Q: Which surface of the target does this antibody Fv cover?

A: The target is transcription factor Pcc1, from the TACK group. The Fv covers part of a helix and a run of strands, where hydrophobic side chains lie among charged ones. All structures and outcomes here reflect a model's predictions, and none comes from an experiment.

Q: The target sequence is: MNYGARIEINFIDDRYAKLVYASLSPDMNFKYETLAASIMLDGNRVICRIDSEDMSKLKGVLNSLLRLLKVISDLSVV

The starting Fv is: VH: EVQLQQSGAELVKPGASVKLSCTASGFTSDFYIMHWVKQRPEQGLEWIGRIGDDPSDAKYDPKFQGKATITADTSSNSAYLQLSSLTSEDTAVYYCSRSEGSNILEYWGQGTLVTVSA VL: DIQMTQSPSSLSASLGGKVTITCKASQDIDKWLAWYQHKPGKGPRLLIHYADILQPGIPSRFSGSGSGRDYSFSISNLEPEDIATYYCLQYDSGYTFGGGTKLEIK

Structure prediction before any mutation:
Amino acid sequence: MNYGARIEINFIDDRYAKLVYASLSPDMNFKYETLAASIMLDGNRVICRIDSEDMSKLKGVLNSLLRLLKVISDLSVV
Amino acid sequence: EVQLQQSGAELVKPGASVKLSCTASGFTSDFYIMHWVKQRPEQGLEWIGRIGDDPSDAKYDPKFQGKATITADTSSNSAYLQLSSLTSEDTAVYYCSRSEGSNILEYWGQGTLVTVSA
Amino acid sequence: DIQMTQSPSSLSASLGGKVTITCKASQDIDKWLAWYQHKPGKGPRLLIHYADILQPGIPSRFSGSGSGRDYSFSISNLEPEDIATYYCLQYDSGYTFGGGTKLEIK
Repeated sequence: MNYGARIEINFIDDRYAKLVYASLSPDMNFKYETLAASIMLDGNRVICRIDSEDMSKLKGVLNSLLRLLKVISDLSVV
Repeated sequence: EVQLQQSGAELVKPGASVKLSCTASGFTSDFYIMHWVKQRPEQGLEWIGRIGDDPSDAKYDPKFQGKATITADTSSNSAYLQLSSLTSEDTAVYYCSRSEGSNILEYWGQGTLVTVSA
Repeated sequence: DIQMTQSPSSLSASLGGKVTITCKASQDIDKWLAWYQHKPGKGPRLLIHYADILQPGIPSRFSGSGSGRDYSFSISNLEPEDIATYYCLQYDSGYTFGGGTKLEIK
């Protein structure tokens, strides 16, 4: 893979990390052609790895991740 | 077939150090967390600590801080547990365990017996 | 730190019978609890995760239940291969094992 990103999100609350992991994992666990995404829960951390041979595809997945995080953040007022 | 293979039994003297290894084979993912667990007969199982995909970021239960050092070598698919300043309380079976995705301890090695004896 | 109290510490039961083991957490762990079978000379075997979800390949005579602080694990139709020590593990915050339950079949 020519391009990669590792995104580590640290939460104060382990349960919120679990919620975020569960919410993201359907969209952040895949392999499609030369694009791959993986997600891992580690205590209070959620760690995403994105690998691609194409920068535009990497950027697209990263943007999708950030949008999902924004939605989750807005919903966690509950 | 996935397997975690641990190094052989150790007989060591008080005050010494020992380094145990755990090597993964047959796994398709390289995105995982390796854990270490201690078993003494009187105390059952105790979690020692873990190391993830970043080898600089090992974390420990407070009881093992200063006693245990966890490292990894991604090129050999291996993780290591070093125990320092050994005493009779360190006599135990030590297990490695692997978690993928979720933080559950799903896969386990066969265990390594460490005996600390003068 | 979350403490886990597992009861009983040992159990005797007859073939074909049923046993129940309990674990109580010092705080609400929201079903983040696993059950393991451990036999001498081998690594522990994961049976159940998230309190009540059976791992693939584990017989349905193993079951788990519970919520909050109180969790139970049962084996029905006991077989000789079930002779082992059983542990709960909380994985809500950090990792804490219960003290274990040695199962004998008489």

How are residues named?

A: Numbering is sequential along each chain, without an antibody scheme. Binder residues are marked heavy or light, and all others are the target's. The incumbent is the best design so far.

Q: The first variant has heavy Y to L at position 32 and light D to E at position 30. The old residues graze M40 and R15, respectively. Does it improve complementarity?

A: No, predicted binding is about the same, and the start remains the incumbent. Light E30 packs against R15 and forms a salt bridge, while heavy L32 has no lasting contact. Gains may be offset by losses, including the bridge from heavy D57 to R45.

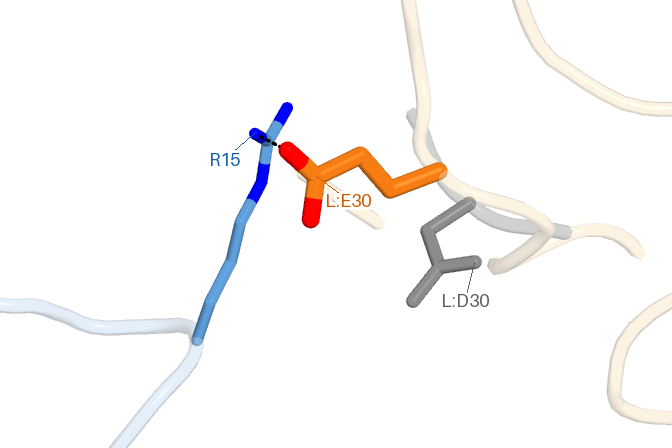
Light D to E at position 30 beside R15, with the old side chain gray, the new one orange and target residues blue. The close-ups each come from a single predicted structure, whose polar contacts are dashed; the text goes by what most predictions agree on, which may be fewer bonds.

Q: Heavy Y32 grazes M40, and heavy G101 in CDR-H3 hydrogen bonds to L41, backbone to backbone. How do heavy Y to W at position 32 and G to V at position 101 change affinity?

A: They are predicted to lower it greatly, leaving no reliable pose. Valine may crowd the backbone pairing, though the tryptophan could also be responsible.

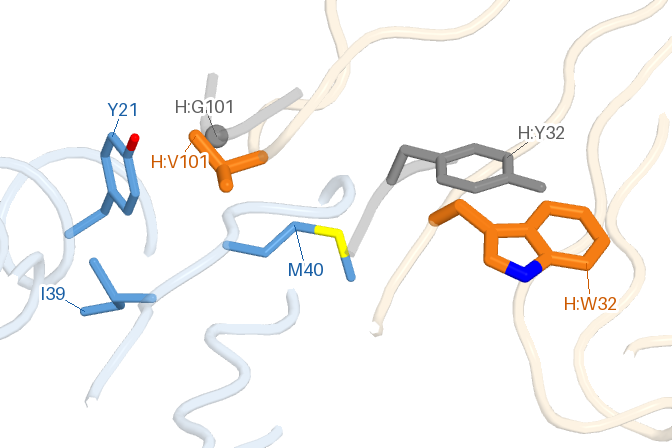
Heavy G to V at position 101 and Y to W at position 32, with Y21, I39 and M40.

Q: Heavy R50 in CDR-H2 forms a salt bridge with D42 and lies near R45. Is binding diminished by heavy R to E at position 50?

A: Yes, predicted binding is diminished. Glutamate puts a negative charge beside D42, probably turning attraction into repulsion, even though heavy K59 now bridges to D42.

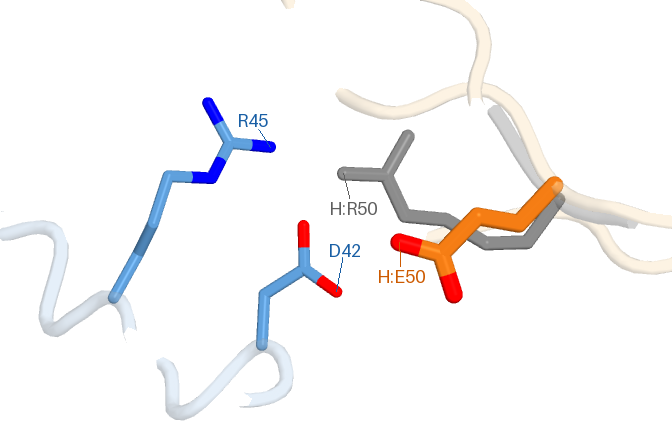
Heavy R to E at position 50, with D42 and R45.

Q: Heavy F31 in CDR-H1 rests against S38, I39, M40, I47 and R49. Would heavy F to Y at position 31 bind better or worse than the incumbent?

A: Far worse in the prediction, with no dependable placement. Tyrosine adds only a hydroxyl, which may be hard to fit or bury on this largely hydrophobic patch.

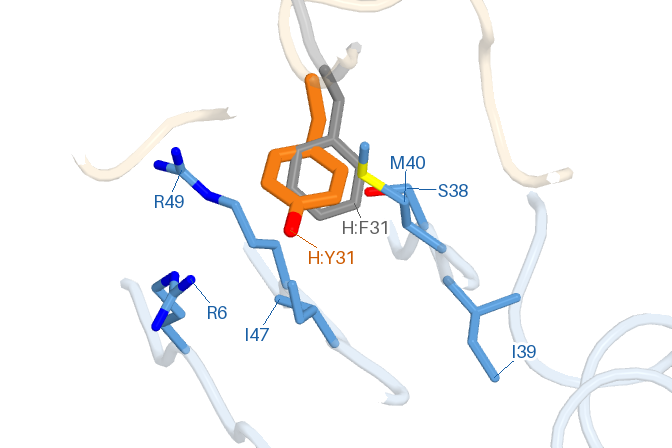
Heavy F to Y at position 31, with S38, I39, M40, I47 and R49.

Q: Heavy I33 touches M40 and D42, heavy D53 and D57 pair with R6 and R45, and light D30 grazes R15. Is it an upgrade to combine heavy I to N at position 33, D to G at position 53 and D to L at position 57 with light D to G at position 30?

A: No, a large predicted downgrade, without a convincing pose. Removing a hydrophobic contact and salt bridges together may explain it, but no single replacement can be blamed.

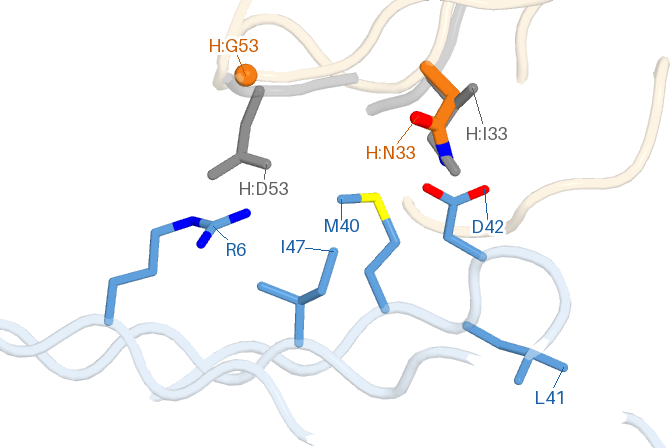
Heavy I to N at position 33 and D to G at position 53, overlaid on the incumbent's pose, with R6, M40 and D42.

Q: Does heavy F to I at position 31, replacing the ring on the patch around M40, improve complementarity?

A: No, modelled binding worsens. Isoleucine keeps M40 and I47 but loses S38, I39 and R49. Branching near the backbone probably leaves it poorly shaped to cover the patch.

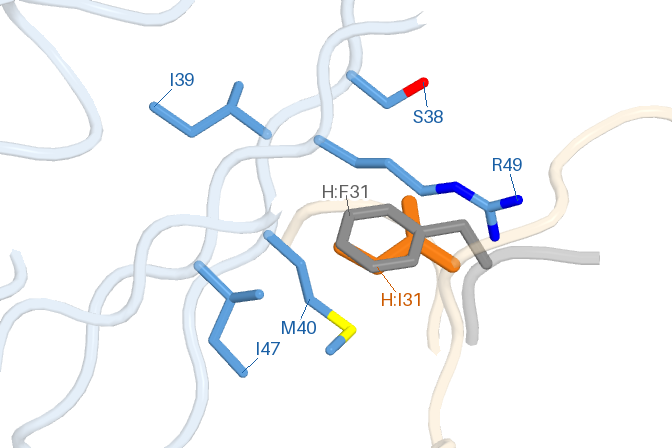
Heavy F to I at position 31, with S38, I39, M40, I47 and R49.

Q: In the heavy chain, D30 pairs with target R49, Y32 grazes target M40, S102 has a backbone hydrogen bond with target Y21, and N103 touches target L41. How do D to E at position 30, Y to E at position 32, S to E at position 102 and N to P at position 103 change affinity?

A: Computed affinity falls sharply, and the pose becomes uncertain. Proline might distort CDR-H3, or the added charge might be unwelcome.

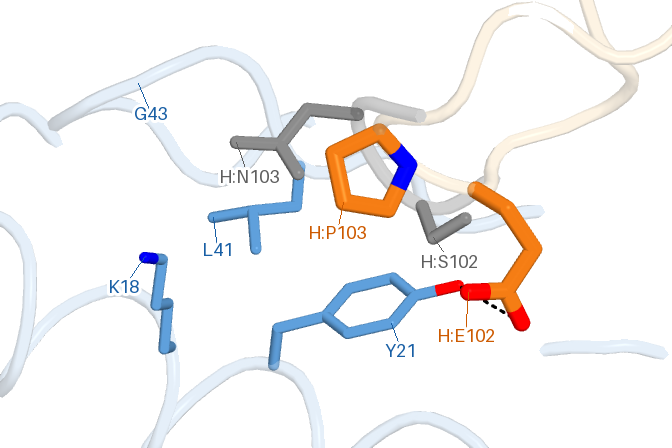
Heavy N to P at position 103 and S to E at position 102, with K18, Y21 and L41.

Q: Is binding diminished by heavy F to L at position 31, where the ring spans the strand patch?

A: No, it is predicted to be undiminished, though no better, so the incumbent stays. Leucine reaches the same target residues as phenylalanine, suggesting that nonpolar coverage matters more than aromaticity.

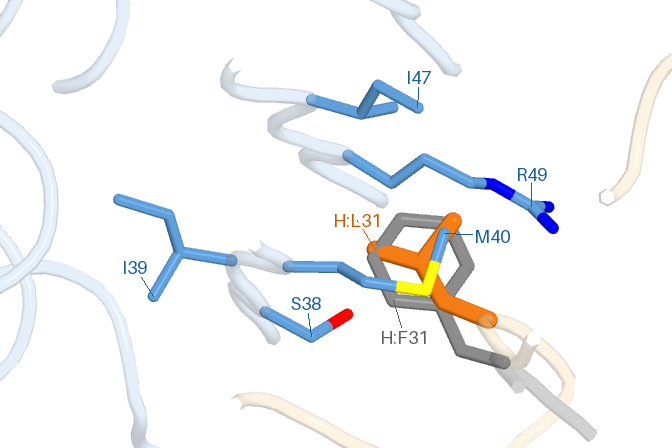
Heavy F to L at position 31, with S38, I39, M40, I47 and R49.

Q: Heavy D53 pairs with R6, and heavy G101 with the L41 backbone. Would heavy D to E at position 53 plus G to P at position 101 bind better or worse?

A: Far worse, as modelled, with no settled pose. Proline restricts the backbone and lacks an amide hydrogen, so it could break the L41 pairing, although its effect is not isolated.

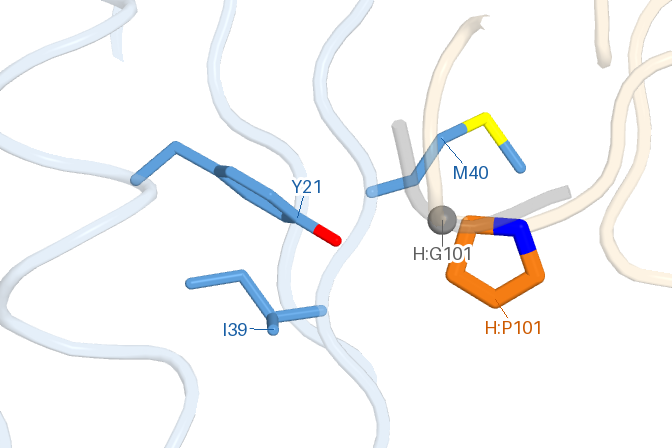
Heavy G to P at position 101, with Y21, I39 and M40.

Q: Heavy D57 bridges to R45 near E8, and light D28 has a backbone hydrogen bond with R15. Is heavy D to K at position 57 with light D to F at position 28 an upgrade?

A: No, a predicted downgrade, and the placement is unreliable. Lysine might suit E8 yet repel R45, and phenylalanine removes an acid near R15.

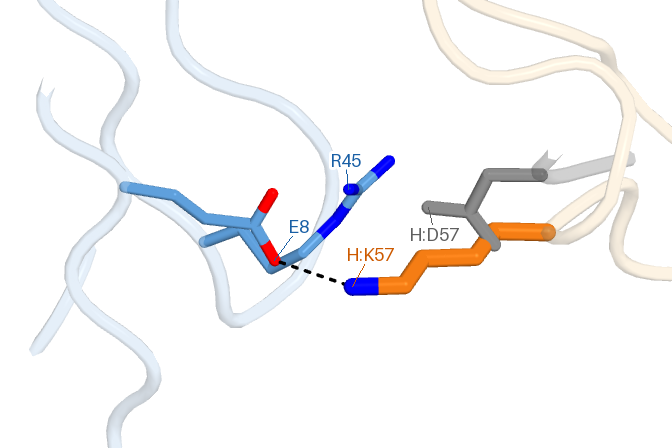
Heavy D to K at position 57, with E8 and R45.

Q: Heavy D30 and D53 pair with R49 and R6, light D28 bonds to R15, and light D92 bridges R15 and K18. Does complementarity improve with heavy D to W at position 30 and D to K at position 53, plus light D to I at position 28 and D to R at position 92?

A: No, predicted binding worsens greatly, and no clear pose emerges. Acids facing basic target residues are lost and two become positive, so repulsion is a likely contributor.

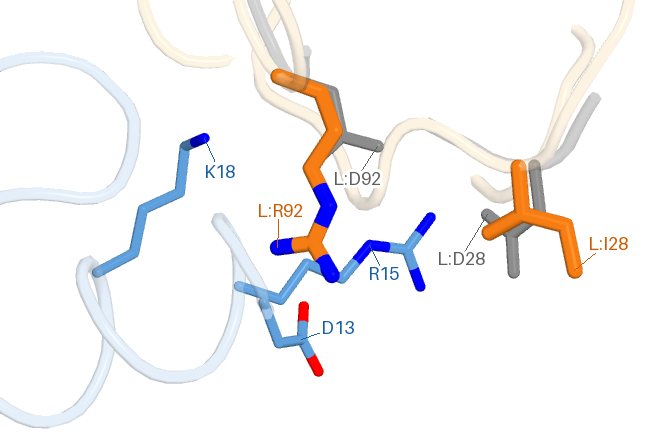
Light D to R at position 92 and D to I at position 28, overlaid on the incumbent's pose, with R15 and K18.

Q: Heavy I33 lies against M40 and D42. How does heavy I to L at position 33 change affinity?

A: It is expected to raise it, and this variant becomes the incumbent. Leucine touches the same residues, so the contacts alone do not explain the gain.

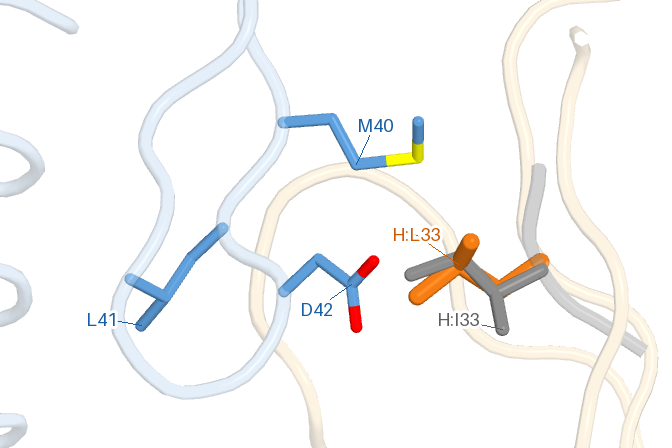
Heavy I to L at position 33, with M40, L41 and D42.

Q: Heavy G52 in CDR-H2 has no lasting target contact. Is binding diminished by heavy G to L at position 52?

A: Yes, in the prediction. Leucine reaches M40 and D42, but heavy L33 loses D42, and heavy D30 trades its bridge to R49 for one to K31, near the like charge of D51. The added bulk seems to displace its neighbours.

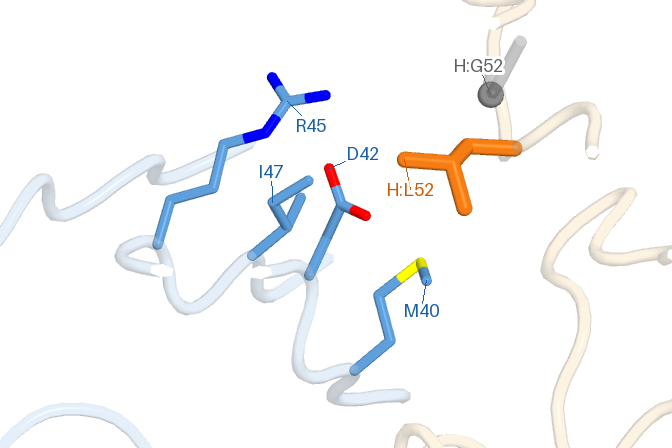
Heavy G to L at position 52, with M40, D42, R45 and I47.

Q: Heavy F31 covers the strand patch, heavy R50 pairs with D42, light D92 bridges R15 and K18, and light S93 brushes D14. Would heavy F to Y at position 31 and R to K at position 50, with light D to E at position 92 and S to N at position 93, bind better or worse?

A: Far worse by prediction, with no trustworthy pose. The tyrosine was very damaging alone and may suffice to explain this.

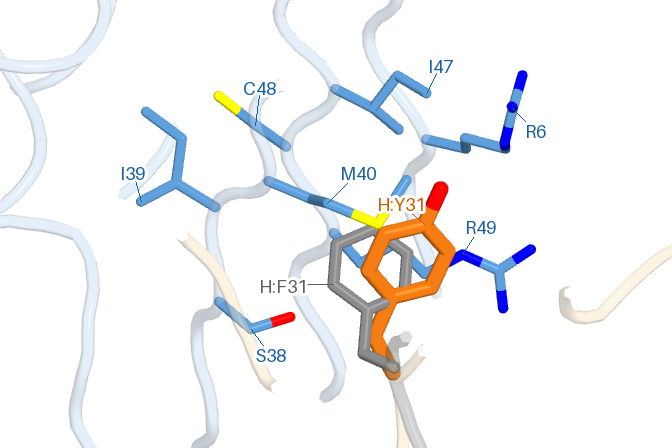
Heavy F to Y at position 31, with S38, M40, I47 and R49.

Q: Heavy S102 has a backbone hydrogen bond with Y21, and heavy N103 rests on L41. Is heavy S to D at position 102 with N to S at position 103 an upgrade?

A: Yes, a predicted upgrade, and both join the incumbent. Heavy D102 keeps the bond and also packs against Y21, while heavy S103 only skims L41. A closer fit at Y21 may help, but neither replacement can be credited alone.

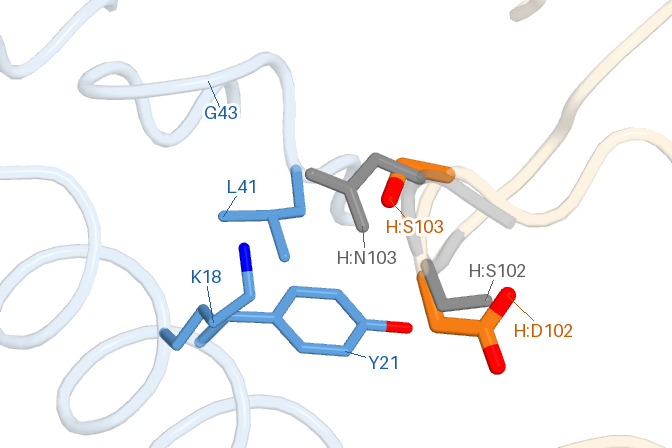
Heavy S to D at position 102 and N to S at position 103, with Y21 and L41.

Q: Light D30 in CDR-L1 only grazes R15. Does light D to H at position 30 improve complementarity?

A: No, computed binding is essentially unchanged, and the incumbent stays. Histidine packs against R15 and hydrogen bonds to it, but light D28 loses its bond there, perhaps an even trade.

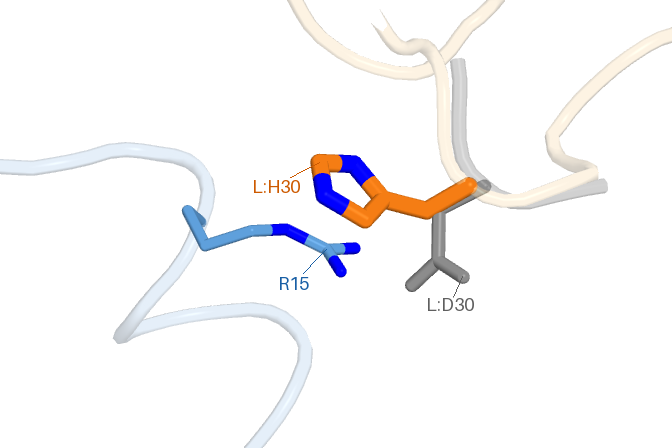
Light D to H at position 30, with R15.

Q: Heavy F31 covers the strand patch and light D30 grazes R15, while heavy G52 and light I53 lack stable contacts. How does affinity change with heavy F to L at position 31 and G to L at position 52, plus light D to H at position 30 and I to T at position 53?

A: Predicted affinity rises, making this the incumbent. Heavy L31 covers S38, I39, M40 and I47, heavy L52 now meets I47, light H30 engages R15, and light T53 makes no lasting contact. Heavy L52 hurt alone, so perhaps the smaller heavy L31 makes room for it, though no variant isolates that pairing.

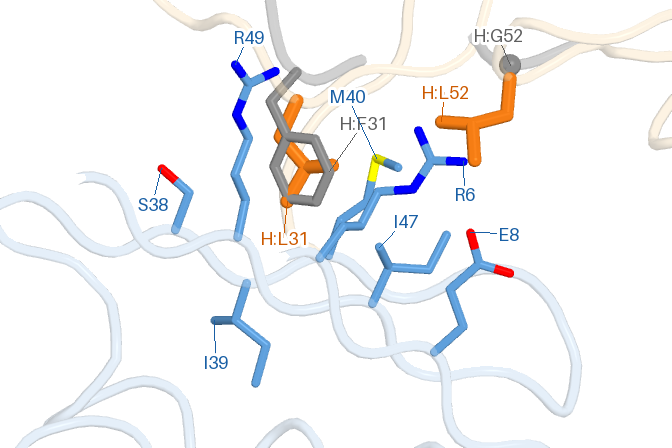
Heavy F to L at position 31 and G to L at position 52, with S38, I39, M40 and I47.

Q: Which design is best overall?

A: This incumbent, which is predicted to bind far better than the start. It carries heavy L31, L33, L52, D102 and S103, with light H30 and T53.

Its sequence is: VH: EVQLQQSGAELVKPGASVKLSCTASGFTSDLYLMHWVKQRPEQGLEWIGRILDDPSDAKYDPKFQGKATITADTSSNSAYLQLSSLTSEDTAVYYCSRSEGDSILEYWGQGTLVTVSA VL: DIQMTQSPSSLSASLGGKVTITCKASQDIHKWLAWYQHKPGKGPRLLIHYADTLQPGIPSRFSGSGSGRDYSFSISNLEPEDIATYYCLQYDSGYTFGGGTKLEIK

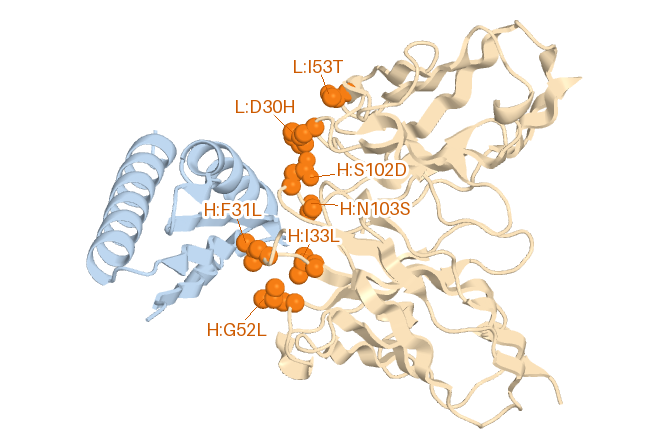
The final complex, with the target pale blue, the binder pale orange and side chains that differ from the start as orange spheres.

Q: What does this target want from a binder?

A: The predictions favor well-shaped nonpolar side chains over M40 and I47: leucine or phenylalanine at heavy 31, and leucine at heavy 33. Leucine at heavy 52 is favored only alongside its accompanying replacements. In CDR-H3, they favor keeping heavy G101 against the L41 backbone, with heavy D102 on Y21 and heavy S103 beside it.

Around that core, they favor complementary charges: heavy R50 for D42, heavy D53 for R6, heavy D57 for R45, and light D92 for R15 and K18. They disfavor tyrosine or isoleucine at heavy 31 and glutamate at heavy 50. Stripping those acids or putting valine or proline at heavy 101 also looks harmful, though that evidence comes only from combined replacements.